# An antibody Fv against ferrous iron transport protein A

The target was ferrous iron transport protein A from a Rhodothermaceae bacterium: MVPSPLTSFCDGCTLKICSVYGCAQDRLRDVGIREGAHVEMLKNSDELIVRIESCRIGLRRDMAADVLAVPVSP

The starting design was an antibody Fv: VH: DVQLQESGPSLVKPSQTLSLTCSVTGDSKTTYYFSWIRKFPGNRLEYMGYVDNDGDTYYNPSLKSRISITRDTSKNQYYLDLNSVTTEDTATYYCANGIGEYWGQGTLVTVSA VL: DIVLTQSPATLSVTPGNSVSLSCRASQSVSDLLHWYQQKSHESPRLLIKFASRSASGIPSRFSGSGSGTDFTLSINSVETEDFGMYFCQQTSNTGSTFGGGTKLEIK

A model of the two together, with the target as the first chain:
Amino acid sequence: MVPSPLTSFCDGCTLKICSVYGCAQDRLRDVGIREGAHVEMLKNSDELIVRIESCRIGLRRDMAADVLAVPVSP
Amino acid sequence: DVQLQESGPSLVKPSQTLSLTCSVTGDSKTTYYFSWIRKFPGNRLEYMGYVDNDGDTYYNPSLKSRISITRDTSKNQYYLDLNSVTTEDTATYYCANGIGEYWGQGTLVTVSA
Amino acid sequence: DIVLTQSPATLSVTPGNSVSLSCRASQSVSDLLHWYQQKSHESPRLLIKFASRSASGIPSRFSGSGSGTDFTLSINSVETEDFGMYFCQQTSNTGSTFGGGTKLEIK
Repeated sequence: MVPSPLTSFCDGCTLKICSVYGCAQDRLRDVGIREGAHVEMLKNSDELIVRIESCRIGLRRDMAADVLAVPVSP
Repeated sequence: DVQLQESGPSLVKPSQTLSLTCSVTGDSKTTYYFSWIRKFPGNRLEYMGYVDNDGDTYYNPSLKSRISITRDTSKNQYYLDLNSVTTEDTATYYCANGIGEYWGQGTLVTVSA
Repeated sequence: DIVLTQSPATLSVTPGNSVSLSCRASQSVSDLLHWYQQKSHESPRLLIKFASRSASGIPSRFSGSGSGTDFTLSINSVETEDFGMYFCQQTSNTGSTFGGGTKLEIK
């Protein structure tokens, strides 16, 4: 699968971040949403909640749309 | 800025393996995965696949039996190997980062007896 | 595989006028469609990513719209440096495909 926006993945997916764009990219990288990182989709609704290691991170959909990922095998 | 440059032979004989190198220079962390794309005579583009910094790959299903994309992290180089080529593989080959924020100049490879 | 049909194949325009280029997908690609420009003897250049988002450094006269199966690249007030080939690409499934291109040429 070619990398797709984070907003296109279902709850429970484990993902690898491929690219981070947009005006919030530095903030996203600072909280661990950076190229190569693995995240778990916890909730994909009006707002996204992802897990990175032991931390839960809330994202607005417009910020998450600037984050590209691919699924990874469990 | 990131710069990409393709290198390799410009002429390959049918049934041989086409081997190309993409050399990446520049100061950017956005270059986590690298794609190979080719342009046939007549302006048709084909996405061939990518490799990322972990060595994970994606290959176009039409090429999956013949294609290998690899990386040497110490050299910041990415390699395309396409086995068992025919004249139908004559094309300009490009490497690009991600979905194409930066592209190499492209290299024409002719497959001919 | 998802077929992308670009129309028209050739579009002749006088500089200063505006144009629209079409890309139609054989099945829905959501917003996972990208636009590239390629001038003679140059590498492709990403213009629009994910249907409507401008790539870095792209002039504001380029804009993209659409979702699902019908997509449009608009060029407002075409400049002489805009002539060349335009391609769409989809990345919505296990494969990626490109459209056949539209040639933008001076009228």

Structures and binding effects alike came from computational prediction, and none was measured. Numbering is sequential along each chain. H: and L: mark the binder's heavy and light chains, and target residues have no prefix.

The heavy chain lay across the target's strands, with H:Asp52, H:Asp54 and H:Asp56 forming salt bridges to Lys16, and H:Tyr32 and H:Tyr33 resting on Cys18. Both chains met the N-terminal loop, and the light chain reached a helix at Ala65 and Asp66. Each design was compared with the parent sequence, the best found up to that point.

## 1. H:Tyr58→Asn/L:Arg53→Phe

H:Tyr58 lay against Met1 and Val2, while L:Arg53 hydrogen-bonded to the Ala65 backbone and paired with Asp66. The bottom line was poorer predicted binding, and the parent sequence stayed. No reliable pose emerged. Phenylalanine cannot replace arginine's polar bonds, and asparagine offers less surface than tyrosine, so either change could have contributed.

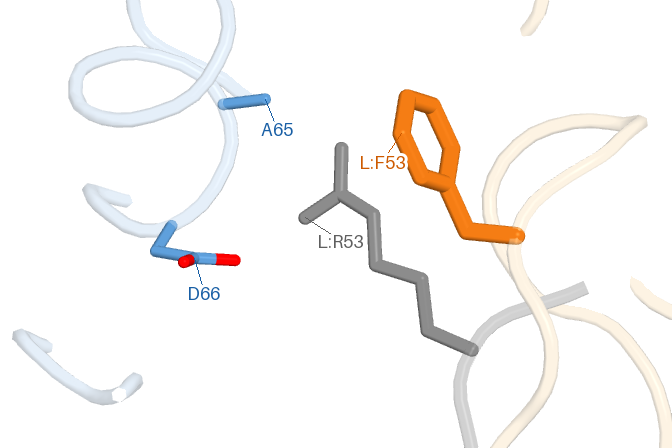
L:Arg53→Phe beside Ala65 and Asp66, with the old side chain gray, the new one orange and target residues blue. Only one of the repeated predictions is pictured each time, with dashes for its possible hydrogen bonds; the text goes by what most predictions agree on, which may be fewer bonds.

## 2. H:Lys29→Ile/H:Thr31→Ser/H:Glu101→Asp/L:Asn93→Pro

H:Lys29 grazed Glu35, H:Thr31 had no stable contact, H:Glu101 hydrogen-bonded to Tyr21, and L:Asn93 brushed Met1 and Val2. Edited this way, the binder was predicted to bind less strongly and was set aside. Its placement was uncertain, leaving the responsible change unidentified.

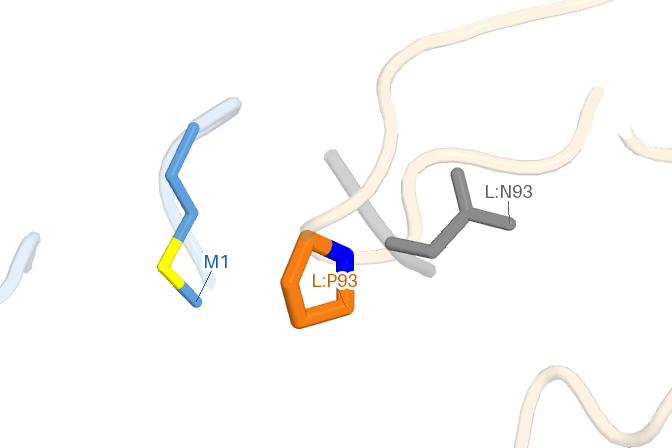
L:Asn93→Pro near Met1.

## 3. H:Glu101→Asp

H:Glu101 leaned on Tyr21 as well as hydrogen-bonding to it. What this change produced was essentially unaltered predicted binding, so the parent sequence stood. Aspartate kept both interactions, suggesting that a carboxylate of either length could serve Tyr21.

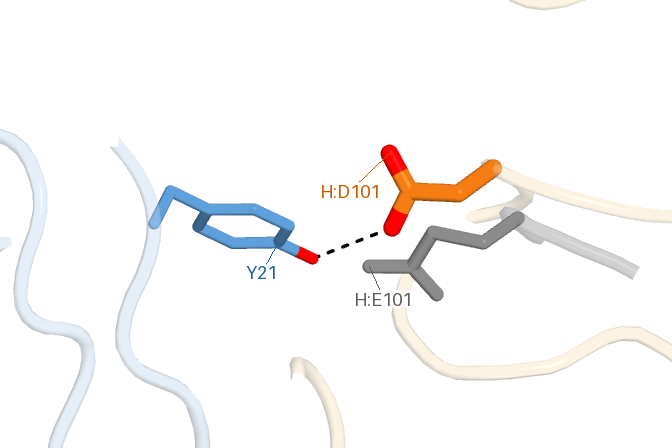
H:Glu101→Asp beside Tyr21.

## 4. H:Thr31→Ser/H:Tyr50→Phe/H:Asn53→Pro/H:Glu101→Asp

H:Thr31 and H:Asn53 had no lasting contacts. H:Tyr50 touched Pro3 and hydrogen-bonded to the Met1 backbone, and H:Glu101 held Tyr21. The net result was improved predicted binding, and all four changes entered the parent sequence.

H:Ser31 hydrogen-bonded to Ser19 and the Cys18 backbone, H:Pro53 settled on Cys18 and Gly36, and H:Asp101 retained Tyr21. H:Phe50 gave up the hydrogen bond but met Val2, Pro3 and Val70, a nonpolar patch suited to a plain ring. Nearby, H:Tyr47 replaced H:Tyr58 against Val2. The broader contact probably helped, though no single change could be credited.

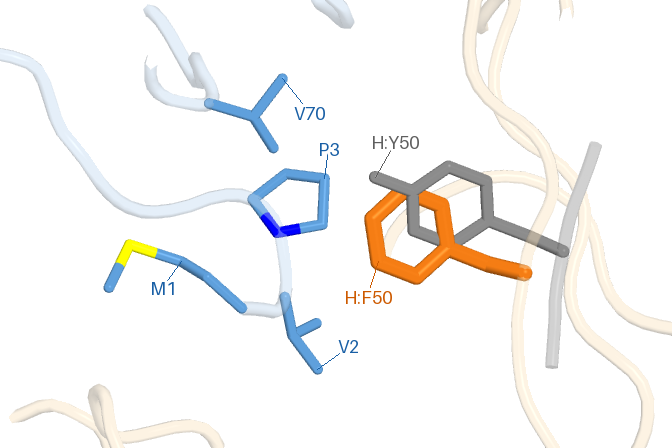
H:Tyr50→Phe among Met1, Val2, Pro3 and Val70.

## 5. H:Tyr33→Arg/H:Asp52→Gly/H:Pro53→Leu/H:Tyr58→Gly

H:Tyr33 covered Pro3 and Cys18, H:Asp52 paired with Lys16, H:Pro53 met Cys18 and Gly36, and H:Tyr58 skimmed Met1. With these changes, the binder was expected to bind far less strongly and was dropped. No dependable pose was found. Putting a charge on a nonpolar patch while introducing two flexible glycines may have disrupted the heavy chain's binding surface.

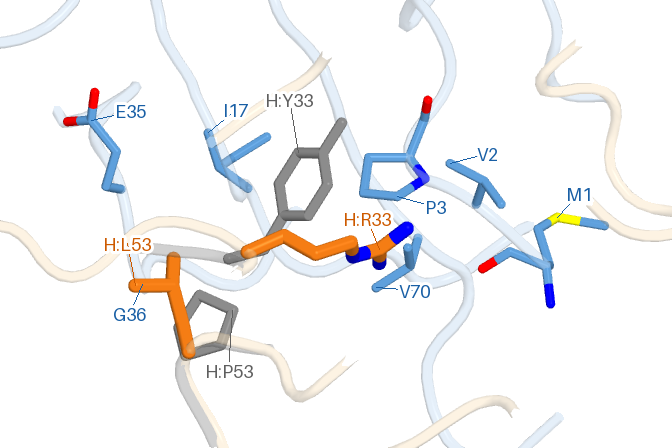
H:Tyr33→Arg and H:Pro53→Leu, overlaid on the earlier pose near Pro3, Ile17, Glu35 and Gly36.

## 6. L:Phe50→Glu/L:Thr91→Tyr

L:Phe50 rested on Pro5 and Leu68, and L:Thr91 on Val2. What the pair produced was much weaker predicted binding, and neither change was kept. The complex could not be modelled with confidence. Glutamate is a poor partner for proline and leucine, and tyrosine may have been too large beside Val2.

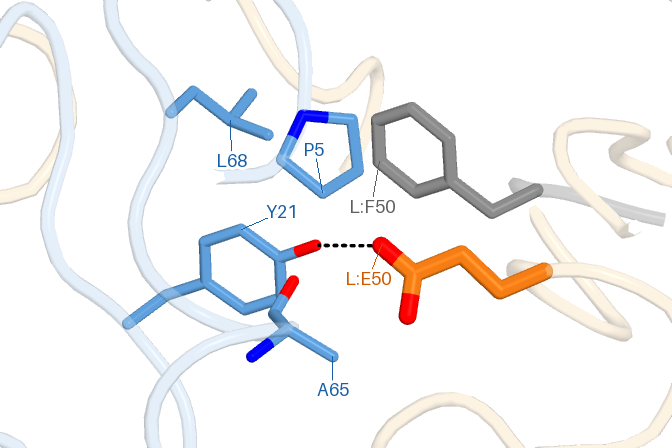
L:Phe50→Glu with Pro5, Tyr21, Ala65 and Leu68.

## 7. H:Tyr32→Asn/L:Ser92→Ile

H:Tyr32 lay on Glu35 and shared a backbone hydrogen bond with Cys18, whereas L:Ser92 had no steady partner. The bottom line was improved predicted binding, making this the parent sequence.

H:Asn32 hydrogen-bonded to Ser19 and Tyr21, whose hydroxyls suit an amide that can both donate and accept. L:Ile92 only grazed Met1, while H:Ser31 now lay against Glu35 and L:Thr94 against Met1. The asparagine seemed the likelier contributor, but was not tested alone.

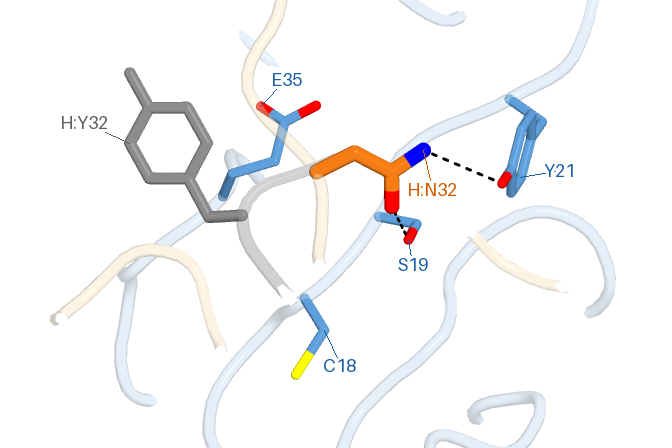
H:Tyr32→Asn with Cys18, Ser19, Tyr21 and Glu35.

## 8. L:Asp31→Asn/L:Asn93→Pro

Both positions were peripheral, L:Asp31 brushing Ser8 and L:Asn93 brushing Met1 and Val2. So changed, the binder was predicted to bind much less strongly and was discarded. It had no trustworthy pose. Such light contacts hardly explained the loss, but proline may have distorted the light chain's third binding loop.

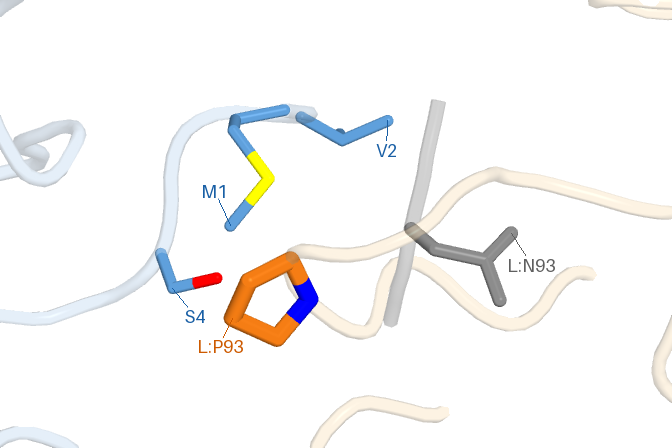
L:Asn93→Pro near Met1, Val2 and Ser4.

## 9. L:Ala55→Glu/L:Asn93→Pro

L:Ala55 made no regular contact, and L:Asn93 sat at the fringe of Met1 and Val2. What these changes produced was far weaker predicted binding, leaving the parent sequence in place. Again the pose was unresolved. Proline at this position had now accompanied three losses, strengthening the suspicion that its rigid backbone did not suit the loop.

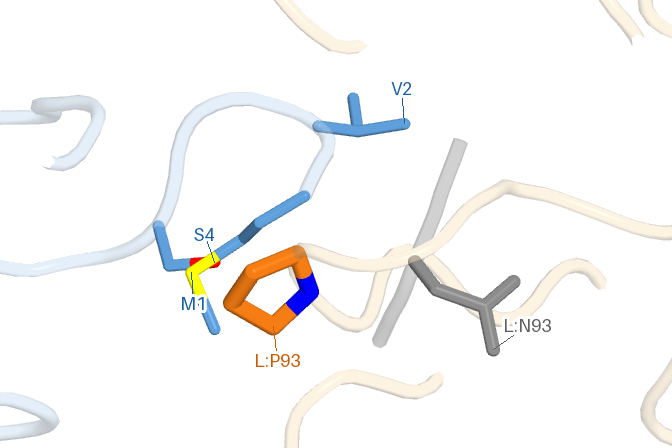
L:Asn93→Pro, overlaid on the earlier pose near Met1, Val2 and Ser4.

## 10. H:Ser31→Glu/H:Asp56→Asn/H:Asp101→Glu/L:Asn93→Gln

H:Ser31 touched Glu35, H:Asp56 paired with Lys16, H:Asp101 held Tyr21, and L:Asn93 skimmed Met1 and Val2. The upshot was poorer predicted binding, and the design was not retained.

H:Glu101 and L:Gln93 preserved their predecessors' contacts. H:Asn56, however, lost the salt bridge, and H:Glu31 only grazed Cys18 and the like-charged Glu35. Less favorable electrostatics was a plausible cause.

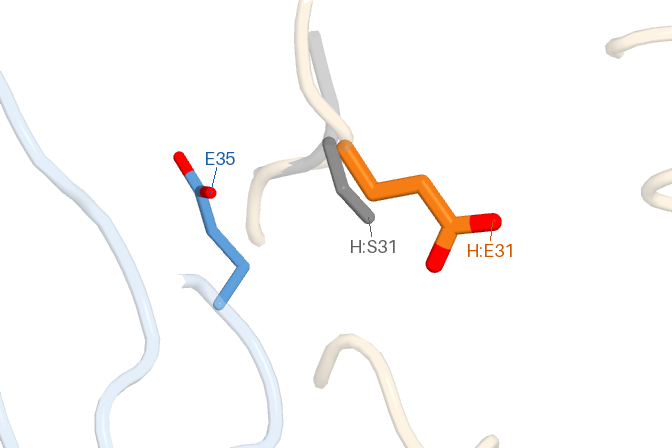
H:Ser31→Glu beside Glu35.

## 11. H:Asn32→Tyr/H:Phe50→Tyr/L:Leu32→Met/L:Thr91→Gln

H:Asn32 bonded to Ser19 and Tyr21, H:Phe50 covered Val2 and Pro3, L:Leu32 touched Ser4, and L:Thr91 met Val2. Carrying these changes, the binder was expected to bind far less strongly, so the parent sequence remained.

The pose shifted. Both tyrosines resumed much of their original contact, L:Met32 met Pro5, and L:Gln91 added a hydrogen bond to the Pro3 backbone. These apparently could not compensate for losing the asparagine's bonds and the packing of H:Pro53 on Cys18 and H:Tyr47 on Val2.

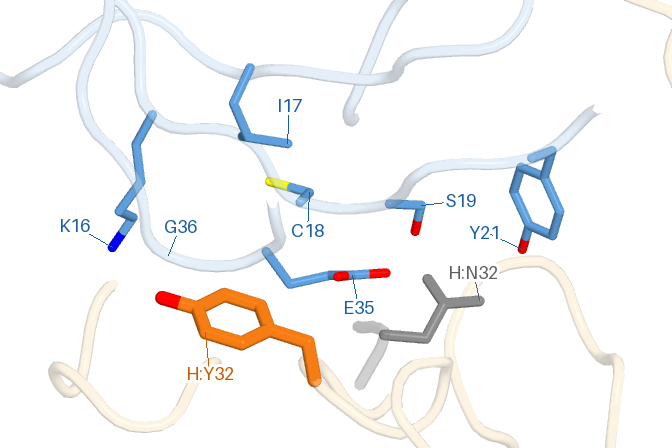
H:Asn32→Tyr with Cys18, Ser19, Tyr21, Glu35 and Gly36.

## 12. H:Asp52→Thr

H:Asp52 formed a salt bridge with Lys16. What this change produced was tighter predicted binding, and it joined the parent sequence. Threonine packed against both Lys16 and Cys18. With H:Asp54 and H:Asp56 still pairing with the lysine, a third carboxylate was probably worth less than a small neutral side chain with a methyl group for packing.

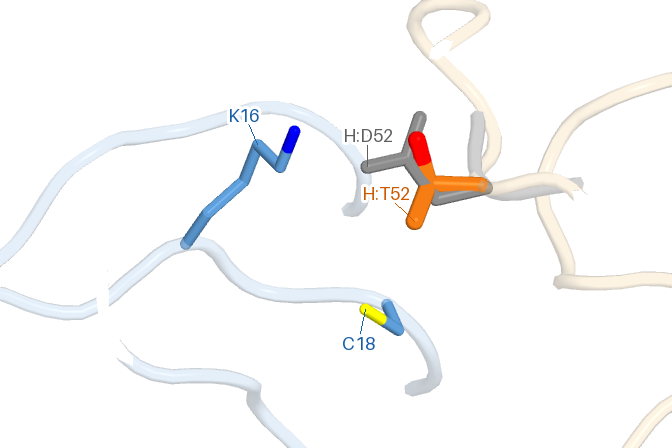
H:Asp52→Thr beside Lys16 and Cys18.

## 13. L:Ala55→Glu

L:Ala55 had no consistent target contact. The bottom line was practically unaffected predicted binding, and the change was not adopted. Glutamate found no partner either, although H:Thr30 gained a contact with Arg29 elsewhere. This tolerance pointed further toward the proline as the cause in design 9.

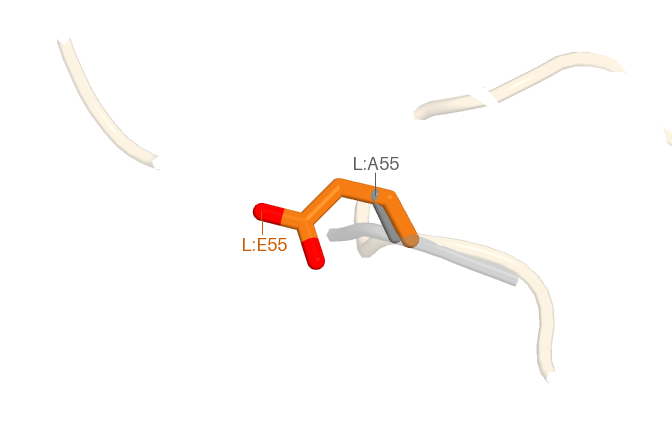
L:Ala55→Glu, with no target residue near enough to show.

## 14. L:Asp31→Val/L:Arg53→Tyr

L:Asp31 lightly touched Ser8, while L:Arg53 engaged Ala65 and Asp66. Once edited, the binder was predicted to bind much less strongly and was passed over. Neither new residue held onto the target, and H:Thr52 lost its packing on Lys16. As in design 1, an aromatic ring could not reproduce arginine's salt bridge, a likely cost, although the valine may have contributed.

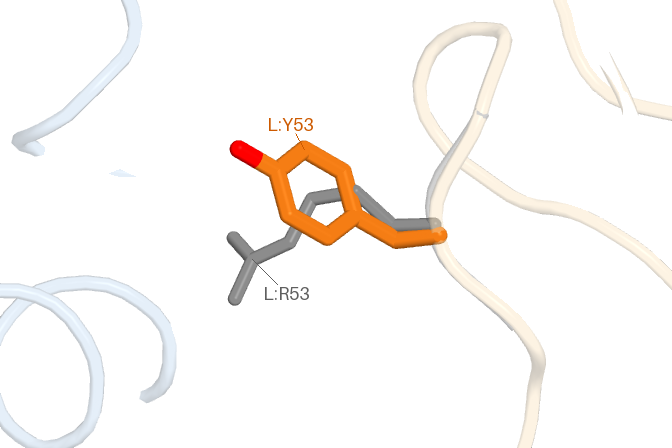
L:Arg53→Tyr, with the old binder overlaid on the new pose and no target residue near enough to show.

## 15. H:Asp54→Glu

H:Asp54 lay against Lys16 and formed a salt bridge with it. What this change produced was much weaker predicted binding, and the aspartate stayed. Glutamate left Lys16 for Gly36, hydrogen-bonding to its backbone. H:Phe50, H:Thr52 and H:Asp101 also lost packing on Val70, Lys16 and Tyr21, respectively. One extra methylene apparently misplaced the charge and loosened the wider interface.

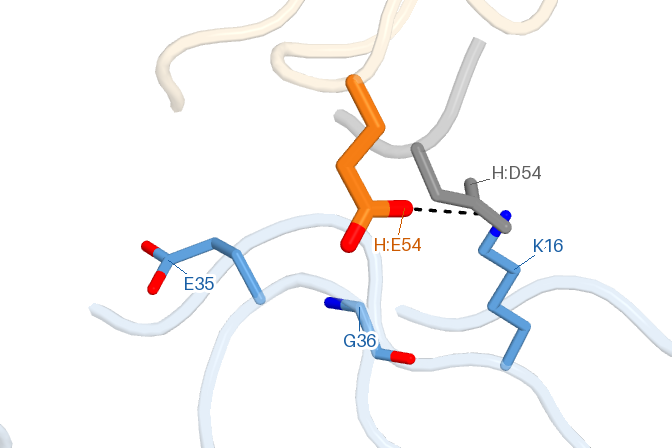
H:Asp54→Glu with Lys16, Glu35 and Gly36.

## What the target wants from a binder

The best sequence was that of design 12: VH: DVQLQESGPSLVKPSQTLSLTCSVTGDSKTSNYFSWIRKFPGNRLEYMGFVTPDGDTYYNPSLKSRISITRDTSKNQYYLDLNSVTTEDTATYYCANGIGDYWGQGTLVTVSA VL: DIVLTQSPATLSVTPGNSVSLSCRASQSVSDLLHWYQQKSHESPRLLIKFASRSASGIPSRFSGSGSGTDFTLSINSVETEDFGMYFCQQTINTGSTFGGGTKLEIK

It carried H:Thr31→Ser/H:Tyr32→Asn/H:Tyr50→Phe/H:Asp52→Thr/H:Asn53→Pro/H:Glu101→Asp/L:Ser92→Ile. Its predicted binding far exceeded that of the starting design, though the modelled interface was only moderately certain.

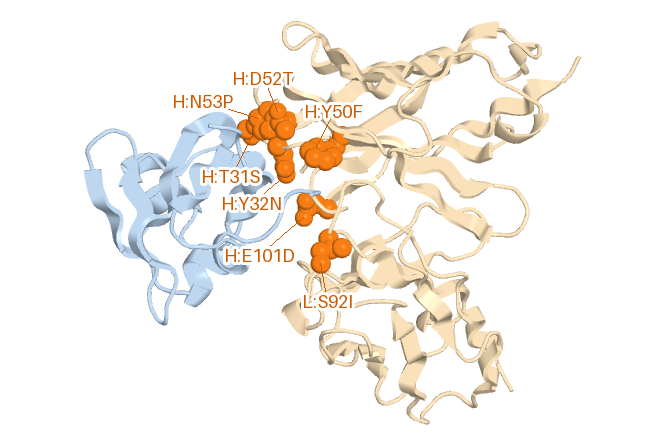
The final complex, with the target pale blue, the binder pale orange and the changed side chains as orange spheres.

Around Lys16 and Cys18, the predictions favored aspartates at H:54 and H:56, with compact, neutral packing from H:Thr52 and H:Pro53 beside the ring of H:Tyr33. Ser19 and Tyr21 suited the small amide of H:Asn32, and Tyr21 accepted either acid at H:101. The nonpolar surface of Val2, Pro3, Pro5, Leu68 and Val70 was best served by phenylalanines at H:50 and L:50, supported by H:Tyr47 and the small L:Thr91. At Ala65 and Asp66, the preferred partner was L:Arg53.

The clearest change to avoid was lengthening H:Asp54. On the less direct evidence of combined changes, the predictions also disfavored proline at L:93, aromatics at L:53, larger residues at L:91, an acid at H:31 facing Glu35, and charges at H:33 or L:50.